Side-chain changes in a minibinder against a phage XkdN-like protein

The target is a phage XkdN-like protein, represented by this sequence: MTASVSDFLLENVESPVKHEQVKFKRFKSPFEIKSLNMKEISSLRKEATRRVLNKKTHQYENDTDQDKFSGLVMERAVVSPSLNNEELQKSYGCIADPSGLLQTMLTAGEYSELSDRVMEICGLNDDSDDAEVLKDEAKN

The starting binder is: NEFLKEEILRRVKSAKRRGRSARSTWKAVRRYIEEVGKRLGDEEETRSLYRFLFYLIFQFYPV

This is the structural model for those sequences.
């Protein structure tokens, strides 16, 4: 019995995109996030990267704006609230600045927690948790 | 603060070198930033450190 190529067609496989809600006490409604794939993350890394001259070597090097990269990833992962919503942006004084809006809305602790959940849903959640590893002992 | 970022980088590199997972490394260094953040008393500076760690995890542990 040989596997059919049709078993691998996009319409015949479960979506790799995951969604999760993250509830914070200060907000009546939960935030909603989605996972990003490698292509999306690579694209955002390129968007945050520029060529700069290294004064010591006199050669151009890639310089990734780390804050911009992190902000772009978080901005893309957050599907609710819509960080592009004009009324929301105005409410926090963050016109046309979705990444800045998110950081303005959240305390450092809330931002850290949301970042943790984004990282987890993007597949950086391996079997490092002792409790989870024991539950998965069988098989991976 | 450049000193704090250098320490965060050192911790991530050390954890990666020792074979720790992305999740384990994130949890360990996040705890360090949480402690430092209490002494800083500055929400934006603390968020900046979390953004830096987030970047490093994606840099050292590509999805």
């Amino acid at each position: 019995m040989t596997a059919s190529v049709s078993d691998f067609l996009l319409e015949n496989v479960e979506s790799p995109v995951k969604h999760e809600q993250v509830k914070f006490k200060r907000f009546k409604s939960p935030f909603e996030i989605k996972s990003l794939n490698m292509k999306e993350i690579s694209s955002l890394r390129k968007e945050a990267t520029r060529r700069v001259l290294n004064k010591k070597t006199h050669q151009y090097e890639n310089d990734t704006d780390q804050d911009k990269f992190s902000g772009l990833v978080m901005e893309r992962a957050v599907v609710s609230p819509s960080l592009n919503n004009e009324e929301l942006q105005k409410s926090y004084g963050c016109i046309a600045d979705p990444s800045g809006l998110l950081q303005t809305m959240l305390t450092a602790g809330e931002y850290s927690e949301l970042s943790d959940r984004v990282m987890e849903i993007c597949g950086l959640n391996d079997d490092s948790d002792d409790a989870e590893v024991l539950k998965d002992e069988a098989k991976n | 603060n450049e000193f704090l970022k250098e320490e965060i980088l050192r911790r991530v590199k050390s954890a990666k070198r020792r074979g720790r997972s992305a999740r384990s490394t994130w949890k360990a260094v996040r705890r360090y930033i949480e402690e430092v953040g209490k002494r800083l008393g500055d929400e934006e500076e603390t968020r900046s450190l979390y953004r830096f760690l987030f970047y490093l995890i994606f840099q050292f542990y590509p999805v």

All the structures and binding effects we discuss come from computational prediction, and none has been measured in a laboratory.

1. We begin with phenylalanine in place of Ile57, a residue in the binder's third helix that rests against the target's Met119. Predicted affinity is much lower, so the starting design remains our baseline. The ring reaches both Met119 and Leu124, but in the binder's second helix Arg23 loses its salt bridge to the target's Asp116, and Trp26 leaves the target's Ser115. The extra bulk may be prying that neighboring helix away.

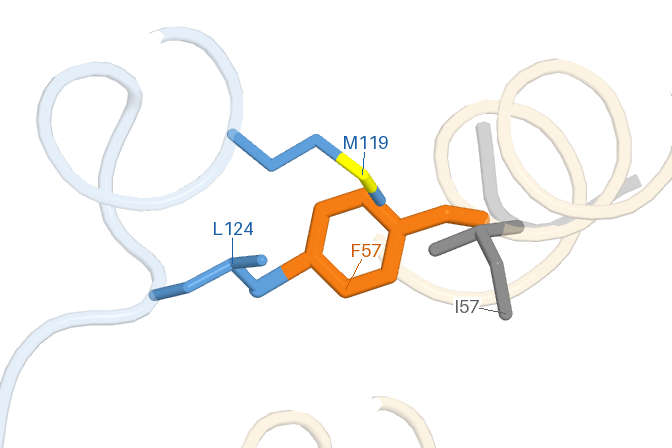
Phenylalanine in place of binder Ile57, with the old side chain gray, the new one orange, and target Met119 and Leu124 blue. Here and below, any dashes link polar atoms that lie close in one sampled model; the text follows the consensus of the predictions, so the two can differ.

2. Now take threonine in place of Tyr55, also in the third helix, where the ring lies against the target's Thr64, Gln66 and Phe69. The prediction shows a large loss, and we keep tyrosine. Threonine still touches Gln66 and Phe69 and hydrogen-bonds to the Gln66 backbone, but it misses Thr64. The contacts hardly explain so large a drop; perhaps a side chain that branches next to the backbone sits poorly in this helix.

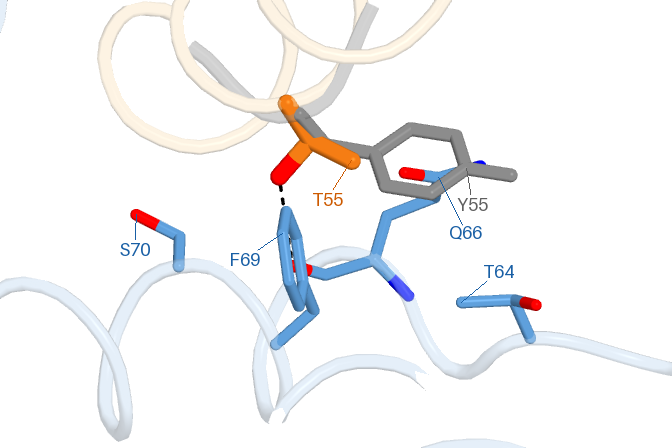
Threonine in place of binder Tyr55, beside target Thr64, Gln66, Phe69 and Ser70.

3. This step puts isoleucine in place of Arg47, earlier in the same helix. The arginine lies against the target's Gln103, Ala108 and Tyr111 and hydrogen-bonds to the backbone of Gln103 and Leu106. The mutant comes out ahead in the prediction and becomes the baseline. Isoleucine gives up both hydrogen bonds yet keeps all three packing partners, while the binder's Glu43 picks up the target's Thr107. Plausibly, a compact hydrophobic group covers this patch without the cost of pulling a charge out of water.

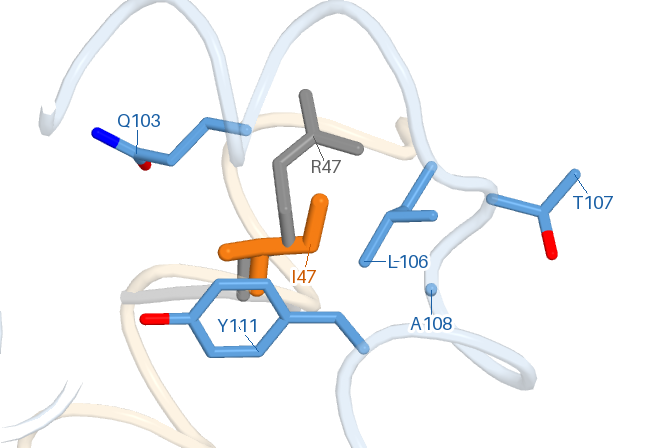
Isoleucine in place of binder Arg47, with target Gln103, Leu106, Thr107, Ala108 and Tyr111.

4. One residue along, we have histidine in place of Ser48, which has no consistent contact with the target. Predicted affinity is essentially unchanged, and serine stays. Histidine does reach far enough to hydrogen-bond to the target's Asp67. At the edge of an interface, though, such a bond probably just replaces one that water was already making.

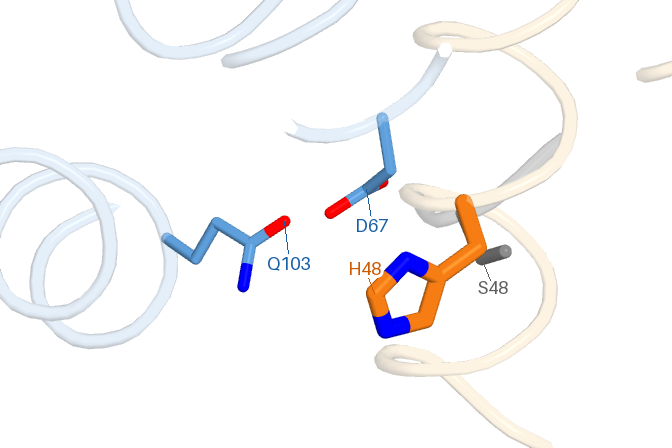
Histidine in place of binder Ser48, near target Asp67 and Gln103.

5. Consider glutamine in place of Arg51, midway along the third helix. This arginine forms a salt bridge with the target's Asp67, hydrogen-bonds to Ser99, Tyr111 and the Asp67 backbone, and lies against Gln103 and Tyr111. The two designs come out level in the prediction, so the baseline stands. Glutamine loses the salt bridge but nestles against Asp67, Ser70 and Tyr111, keeping the hydrogen bond to Tyr111. We can infer that the positive charge brings little net benefit here.

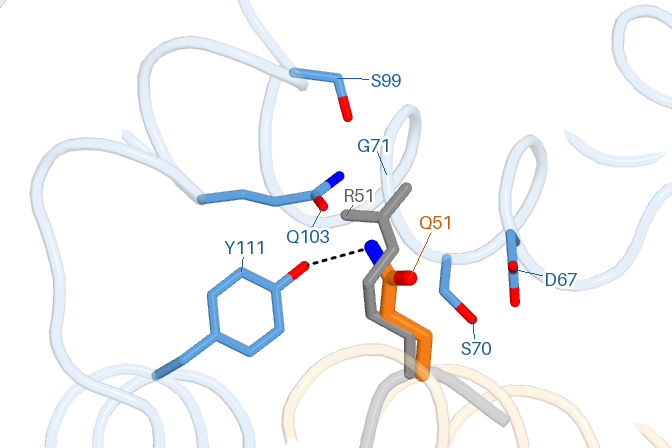
Glutamine in place of binder Arg51, among target Asp67, Ser70, Ser99, Gln103 and Tyr111.

6. Next is arginine in place of Tyr55. In the current baseline, this tyrosine touches the target's Gln66 and Phe69, with a backbone hydrogen bond to Ser70. The mutation is predicted to destabilize the complex severely, and we leave it behind. Arginine touches Thr64, Gln66 and Phe69, but the bond to Ser70 is gone. It may be costly to bring a charge up against Phe69 with no salt bridge to compensate.

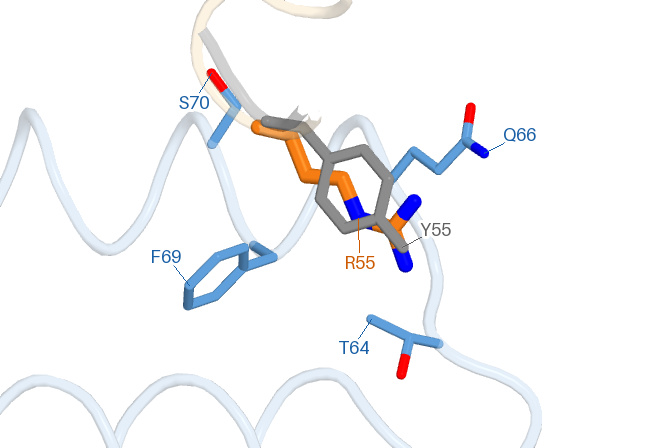
Arginine in place of binder Tyr55, alongside target Thr64, Gln66, Phe69 and Ser70.

7. We return to the arginine that pairs with the target's Asp67 and hydrogen-bonds to Ser99 and Tyr111, this time with methionine in place of Arg51. Predicted affinity is higher, and Met51 joins Ile47 in the baseline. Methionine drops those polar links, lies against Asp67, Ser70, Gln103 and Tyr111, and preserves a backbone hydrogen bond to Ser70. Since glutamine merely matched arginine, removing the charge seems insufficient. The likely advantage is a flexible, nonpolar chain that fits among these residues.

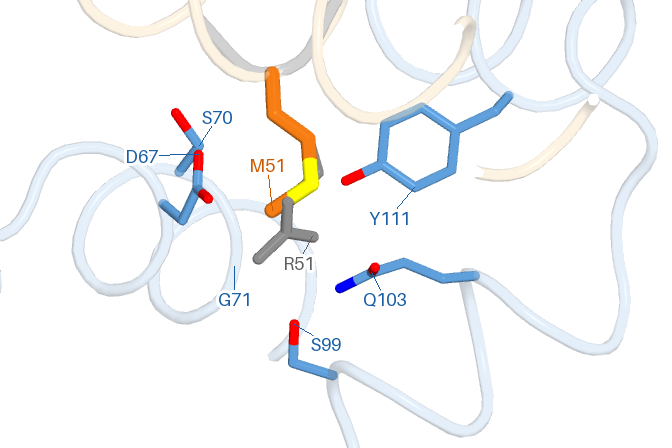
Methionine in place of binder Arg51, with target Asp67, Ser70, Ser99, Gln103 and Tyr111.

8. A helical turn further on, we try tryptophan in place of Phe54, whose ring occupies a pocket lined by the target's Ser70, Val73, Met74, Ser115 and Met119. This design falls far behind in the prediction and is set aside. Tryptophan reaches Val118 but loses Ser70 and Met74, and the binder's Tyr55 loses its backbone bond to the target's Ser70. The double ring is probably too large to settle where phenylalanine does.

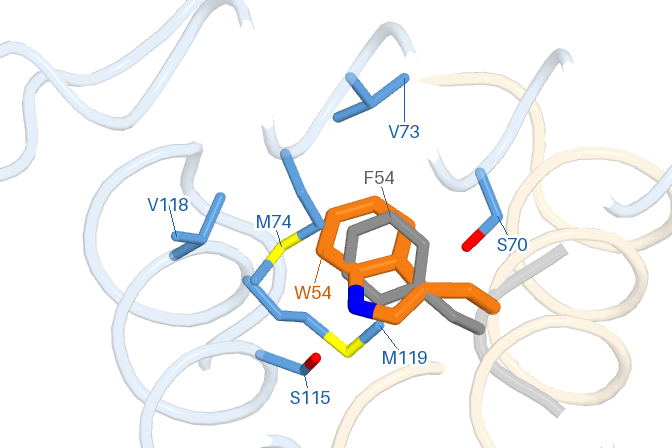
Tryptophan in place of binder Phe54, amid target Ser70, Val73, Met74, Ser115, Val118 and Met119.

9. Staying in that pocket, we put methionine in place of Phe54, which sits between the target's Val73, Met74 and Met119. There is no appreciable predicted gain or loss, and phenylalanine remains. Methionine touches all the same target residues, including Ser70 and Ser115, although the binder's Phe58 and Val63 slip off the target's Leu124. The pocket appears to accept a hydrophobic group of about this size, aromatic or otherwise.

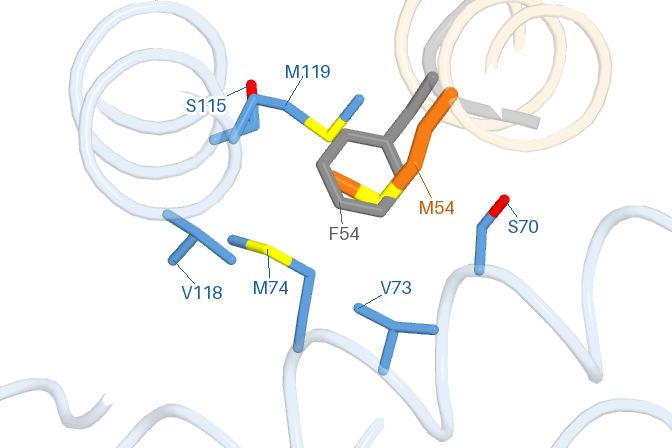
Methionine in place of binder Phe54, amid target Ser70, Val73, Met74, Ser115, Val118 and Met119.

10. We move to the binder's C-terminal tail, with methionine in place of Pro62, a residue without any lasting target contact. Predicted affinity holds steady, so we keep proline. Methionine finds the target's Met38, Ile41 and Leu124, but the binder's Val63 loses Leu124 and its Phe58 loses a backbone hydrogen bond to the target's Arg45. It looks as though the tail trades one set of contacts for another.

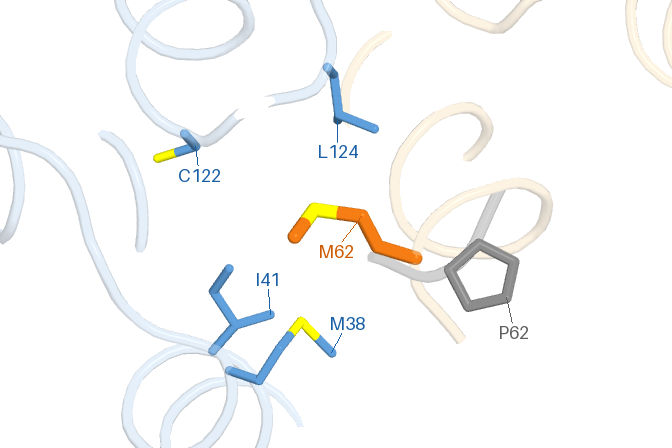
Methionine in place of binder Pro62, near target Met38, Ile41, Cys122 and Leu124.

11. Here is histidine in place of Ser48 again, now with Met51 nearby and the serine just grazing the target's Asp67. The mutation is predicted neither to stabilize nor to destabilize the complex appreciably, and it is not retained. Histidine forms the same hydrogen bond to Asp67 as before. That bond therefore seems to be worth little whether the binder has arginine or methionine at position 51.

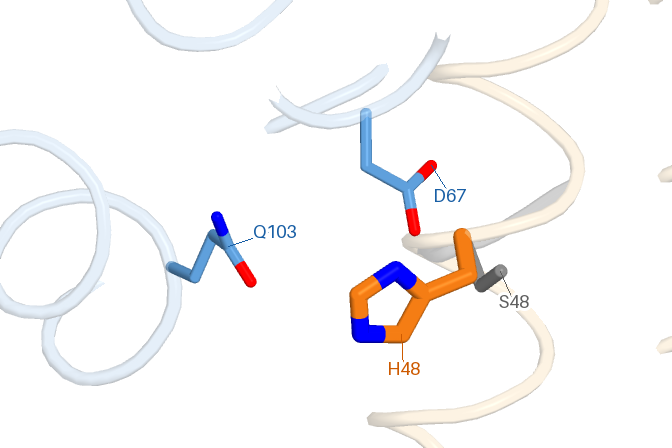
Histidine in place of binder Ser48, with target Asp67 and Gln103.

12. Toward the end of the third helix, we try glutamate in place of Gln59, which hydrogen-bonds to the target's Arg45. The prediction is about even, leaving the baseline as it is. Glutamate turns the hydrogen bond into a salt bridge, while the binder's Val63 loses touch with the target's Met38. Opposite charges attract, but water probably screens this pair enough that the neutral amide serves equally well.

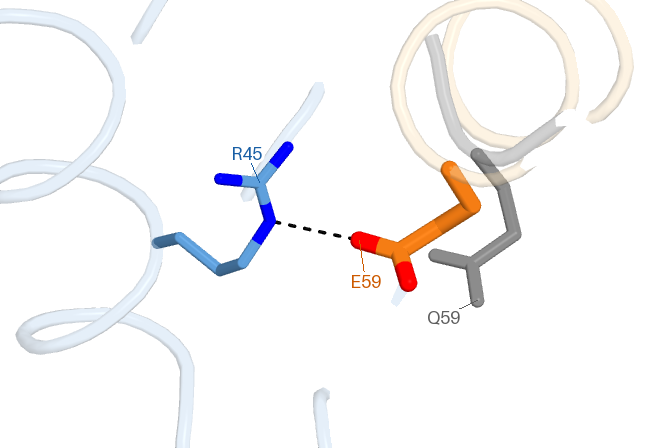
Glutamate in place of binder Gln59, facing target Arg45.

13. Back at the third-helix residue that leans on the target's Met119, we have glutamine in place of Ile57. This is a predicted loss, and isoleucine stays. Glutamine still touches Met119, but the binder's Arg23 and Trp26 lose the target's Asp116 and Ser115, respectively, just as they did with phenylalanine. Isoleucine's compact, nonpolar shape may both suit Met119 and help position the binder's second helix.

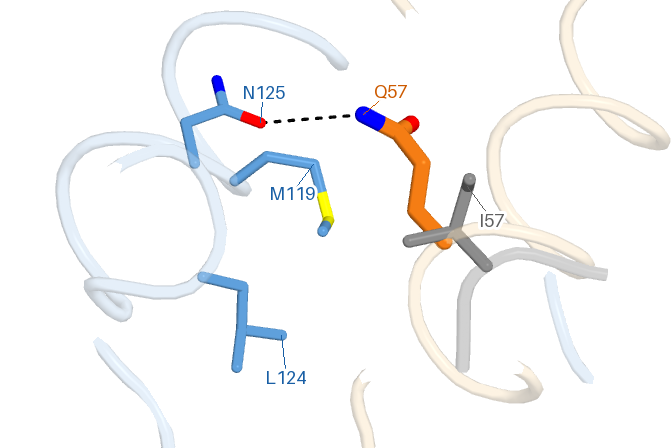
Glutamine in place of binder Ile57, beside target Met119, Leu124 and Asn125.

14. The adjacent position gets isoleucine in place of Phe58. The phenylalanine touches the target's Ile41, Phe69 and Leu124, and its backbone hydrogen-bonds to Arg45. Predicted affinity is much the same, and we continue with phenylalanine. Isoleucine holds on to Phe69 and Leu124 but loses Ile41 and the bond to Arg45. Hydrophobic cover for the two retained residues may be enough at this site.

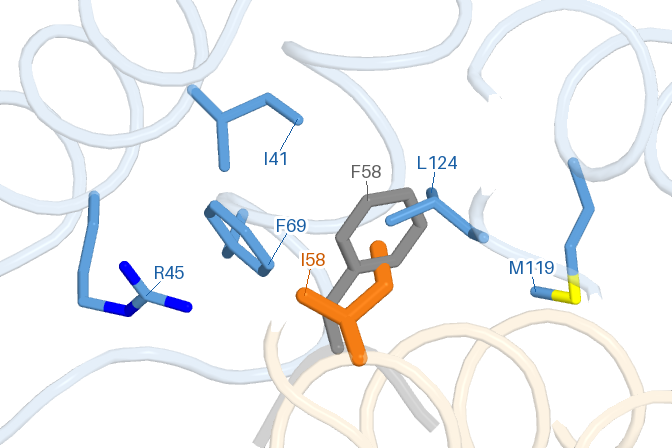
Isoleucine in place of binder Phe58, among target Ile41, Arg45, Phe69, Met119 and Leu124.

15. Now consider histidine in place of Phe52, a third-helix residue whose only target partner is Gln66. Neither design comes out clearly ahead in the prediction, so the baseline carries on. Histidine replaces the packing with a hydrogen bond to Gln66, and the binder's Lys5 gains a salt bridge to the target's Asp67. This position is presumably peripheral enough for a polar ring to do as well as a nonpolar one.

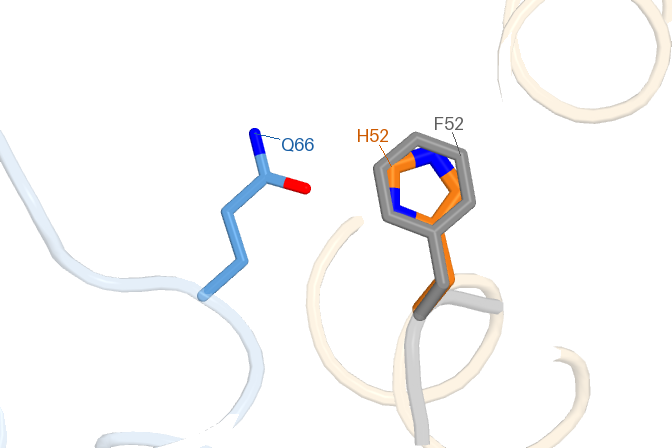
Histidine in place of binder Phe52, next to target Gln66.

16. This step places tyrosine in place of Met51, which lies against the target's Asp67, Ser70, Gln103 and Tyr111. The result is a large predicted loss, and methionine is kept. Tyrosine retains all those partners, adds Gly71 and hydrogen-bonds to Ser99, so the contacts alone do not explain the outcome. Arginine, glutamine and methionine can all bend, and a rigid ring may fit here only with strain.

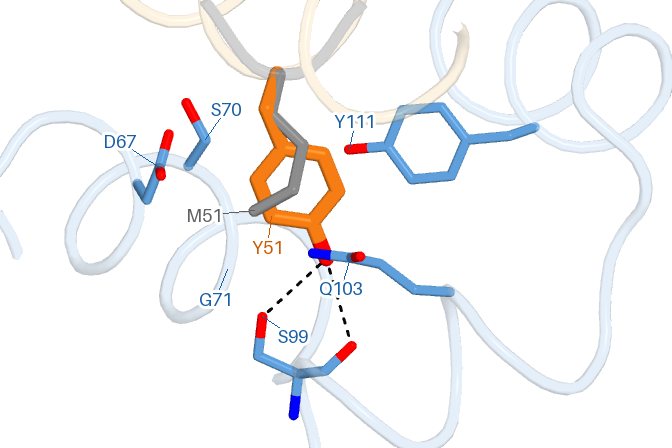
Tyrosine in place of binder Met51, with target Asp67, Ser70, Gly71, Ser99, Gln103 and Tyr111.

17. We revisit the ring that rests on the target's Gln66, with tyrosine in place of Phe52. Predicted affinity hardly moves, and the mutation is not carried forward. Tyrosine lies against Gln66 just as phenylalanine does, and its hydroxyl finds no partner on the target. Together with the histidine result, this suggests a position that tolerates quite different rings.

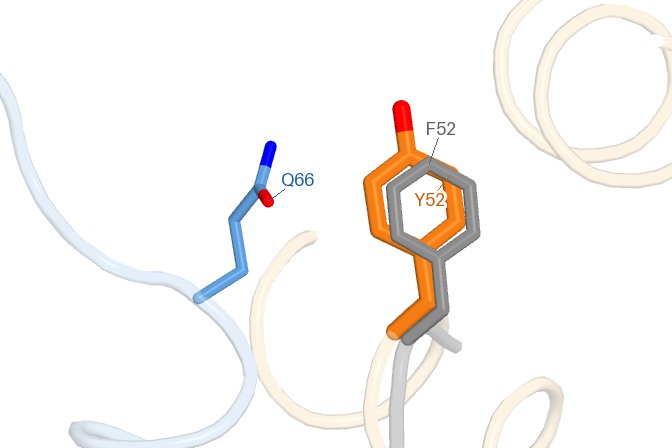
Tyrosine in place of binder Phe52, next to target Gln66.

18. Next comes glycine in place of Phe54, removing the side chain that sits among the target's Ser70, Val73, Met74, Ser115 and Met119. Predicted affinity is lower, so phenylalanine stays. Glycine only brushes Ser70 and Met119, while the binder's Phe58 picks up the target's Val73 and Met119. A vacant pocket and a less stable helix are the likely costs. Partial cover from Phe58 may explain why the penalty is smaller than with tryptophan.

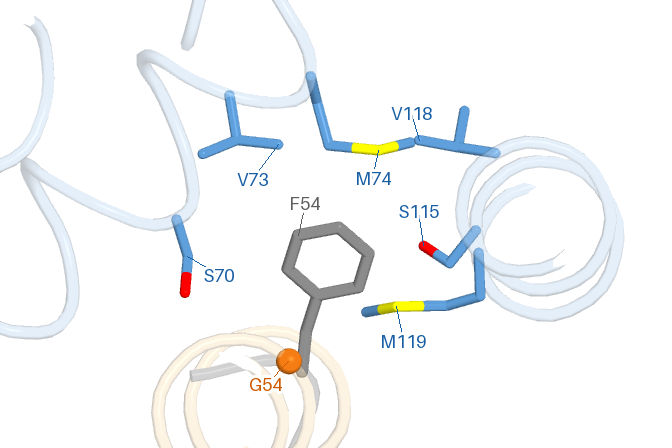
Glycine in place of binder Phe54, amid target Ser70, Val73, Met74, Ser115, Val118 and Met119.

19. Take serine in place of Tyr55, which touches the target's Gln66 and Phe69 and has a backbone bond to Ser70. The prediction shows no real change, and the baseline stands. Serine keeps only Gln66, now with a hydrogen bond, while the binder's Lys5 and Arg20 gain salt bridges to the target's Asp67 and Asp129, respectively. Those may compensate, but the ring is evidently not indispensable. Threonine and arginine may have suffered from branching and charge, though they were tested on earlier baselines.

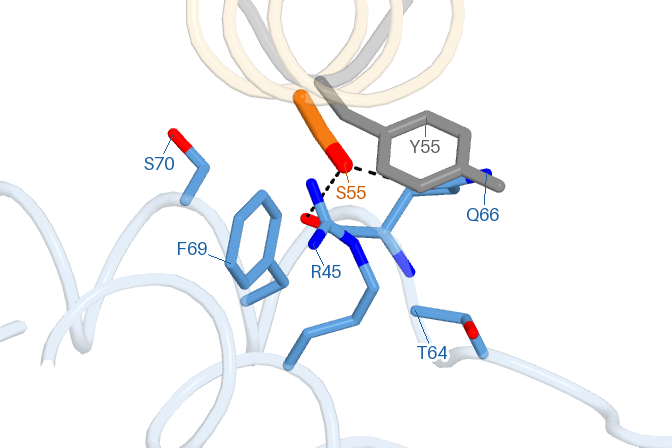
Serine in place of binder Tyr55, near target Arg45, Thr64, Gln66, Phe69 and Ser70.

The best design overall carries two mutations, isoleucine in place of Arg47 and methionine in place of Arg51. Its predicted affinity is much higher than that of the starting binder, and its interface is modelled with confidence.

Its sequence is: NEFLKEEILRRVKSAKRRGRSARSTWKAVRRYIEEVGKRLGDEEETISLYMFLFYLIFQFYPV

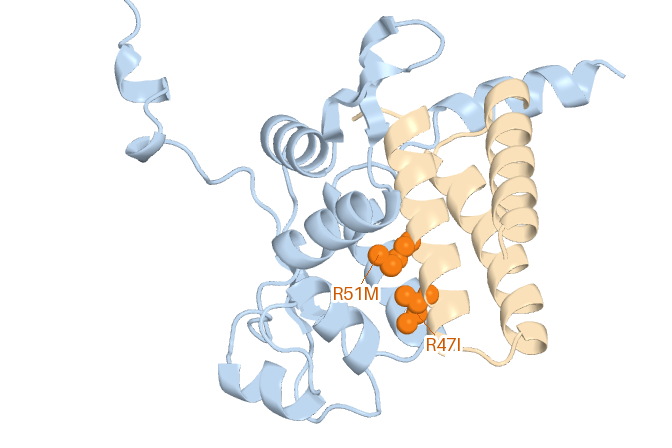
The whole final complex, with the target pale blue, the binder pale orange, and the side chains that differ from the start as orange spheres.

So what does this target want? The predictions favor well-fitted hydrophobic side chains along the binder's third helix. They favor isoleucine at 47 against the target's Ala108 and Tyr111, and flexible methionine at 51 between its Ser70, Gln103 and Tyr111. Binder position 54 does best with phenylalanine or methionine in the pocket by the target's Val73, Met74 and Met119. Position 57 prefers isoleucine against Met119, and 58 accepts phenylalanine or isoleucine against Phe69 and Leu124. In the binder's second helix, Arg23, Trp26 and Arg30 converge on the target's Asp116, although none was mutated to test its contribution.

The predictions argue against bulkier rings at binder positions 51, 54 and 57, an empty pocket at 54, glutamine at 57, and threonine or arginine at 55, where tyrosine or serine serves. Extra polar bonds from 48, 52 and 59 bring no predicted gain, and neither does extra packing from 62. What the predictions favor most is a nonpolar side chain of the right size and shape for its site.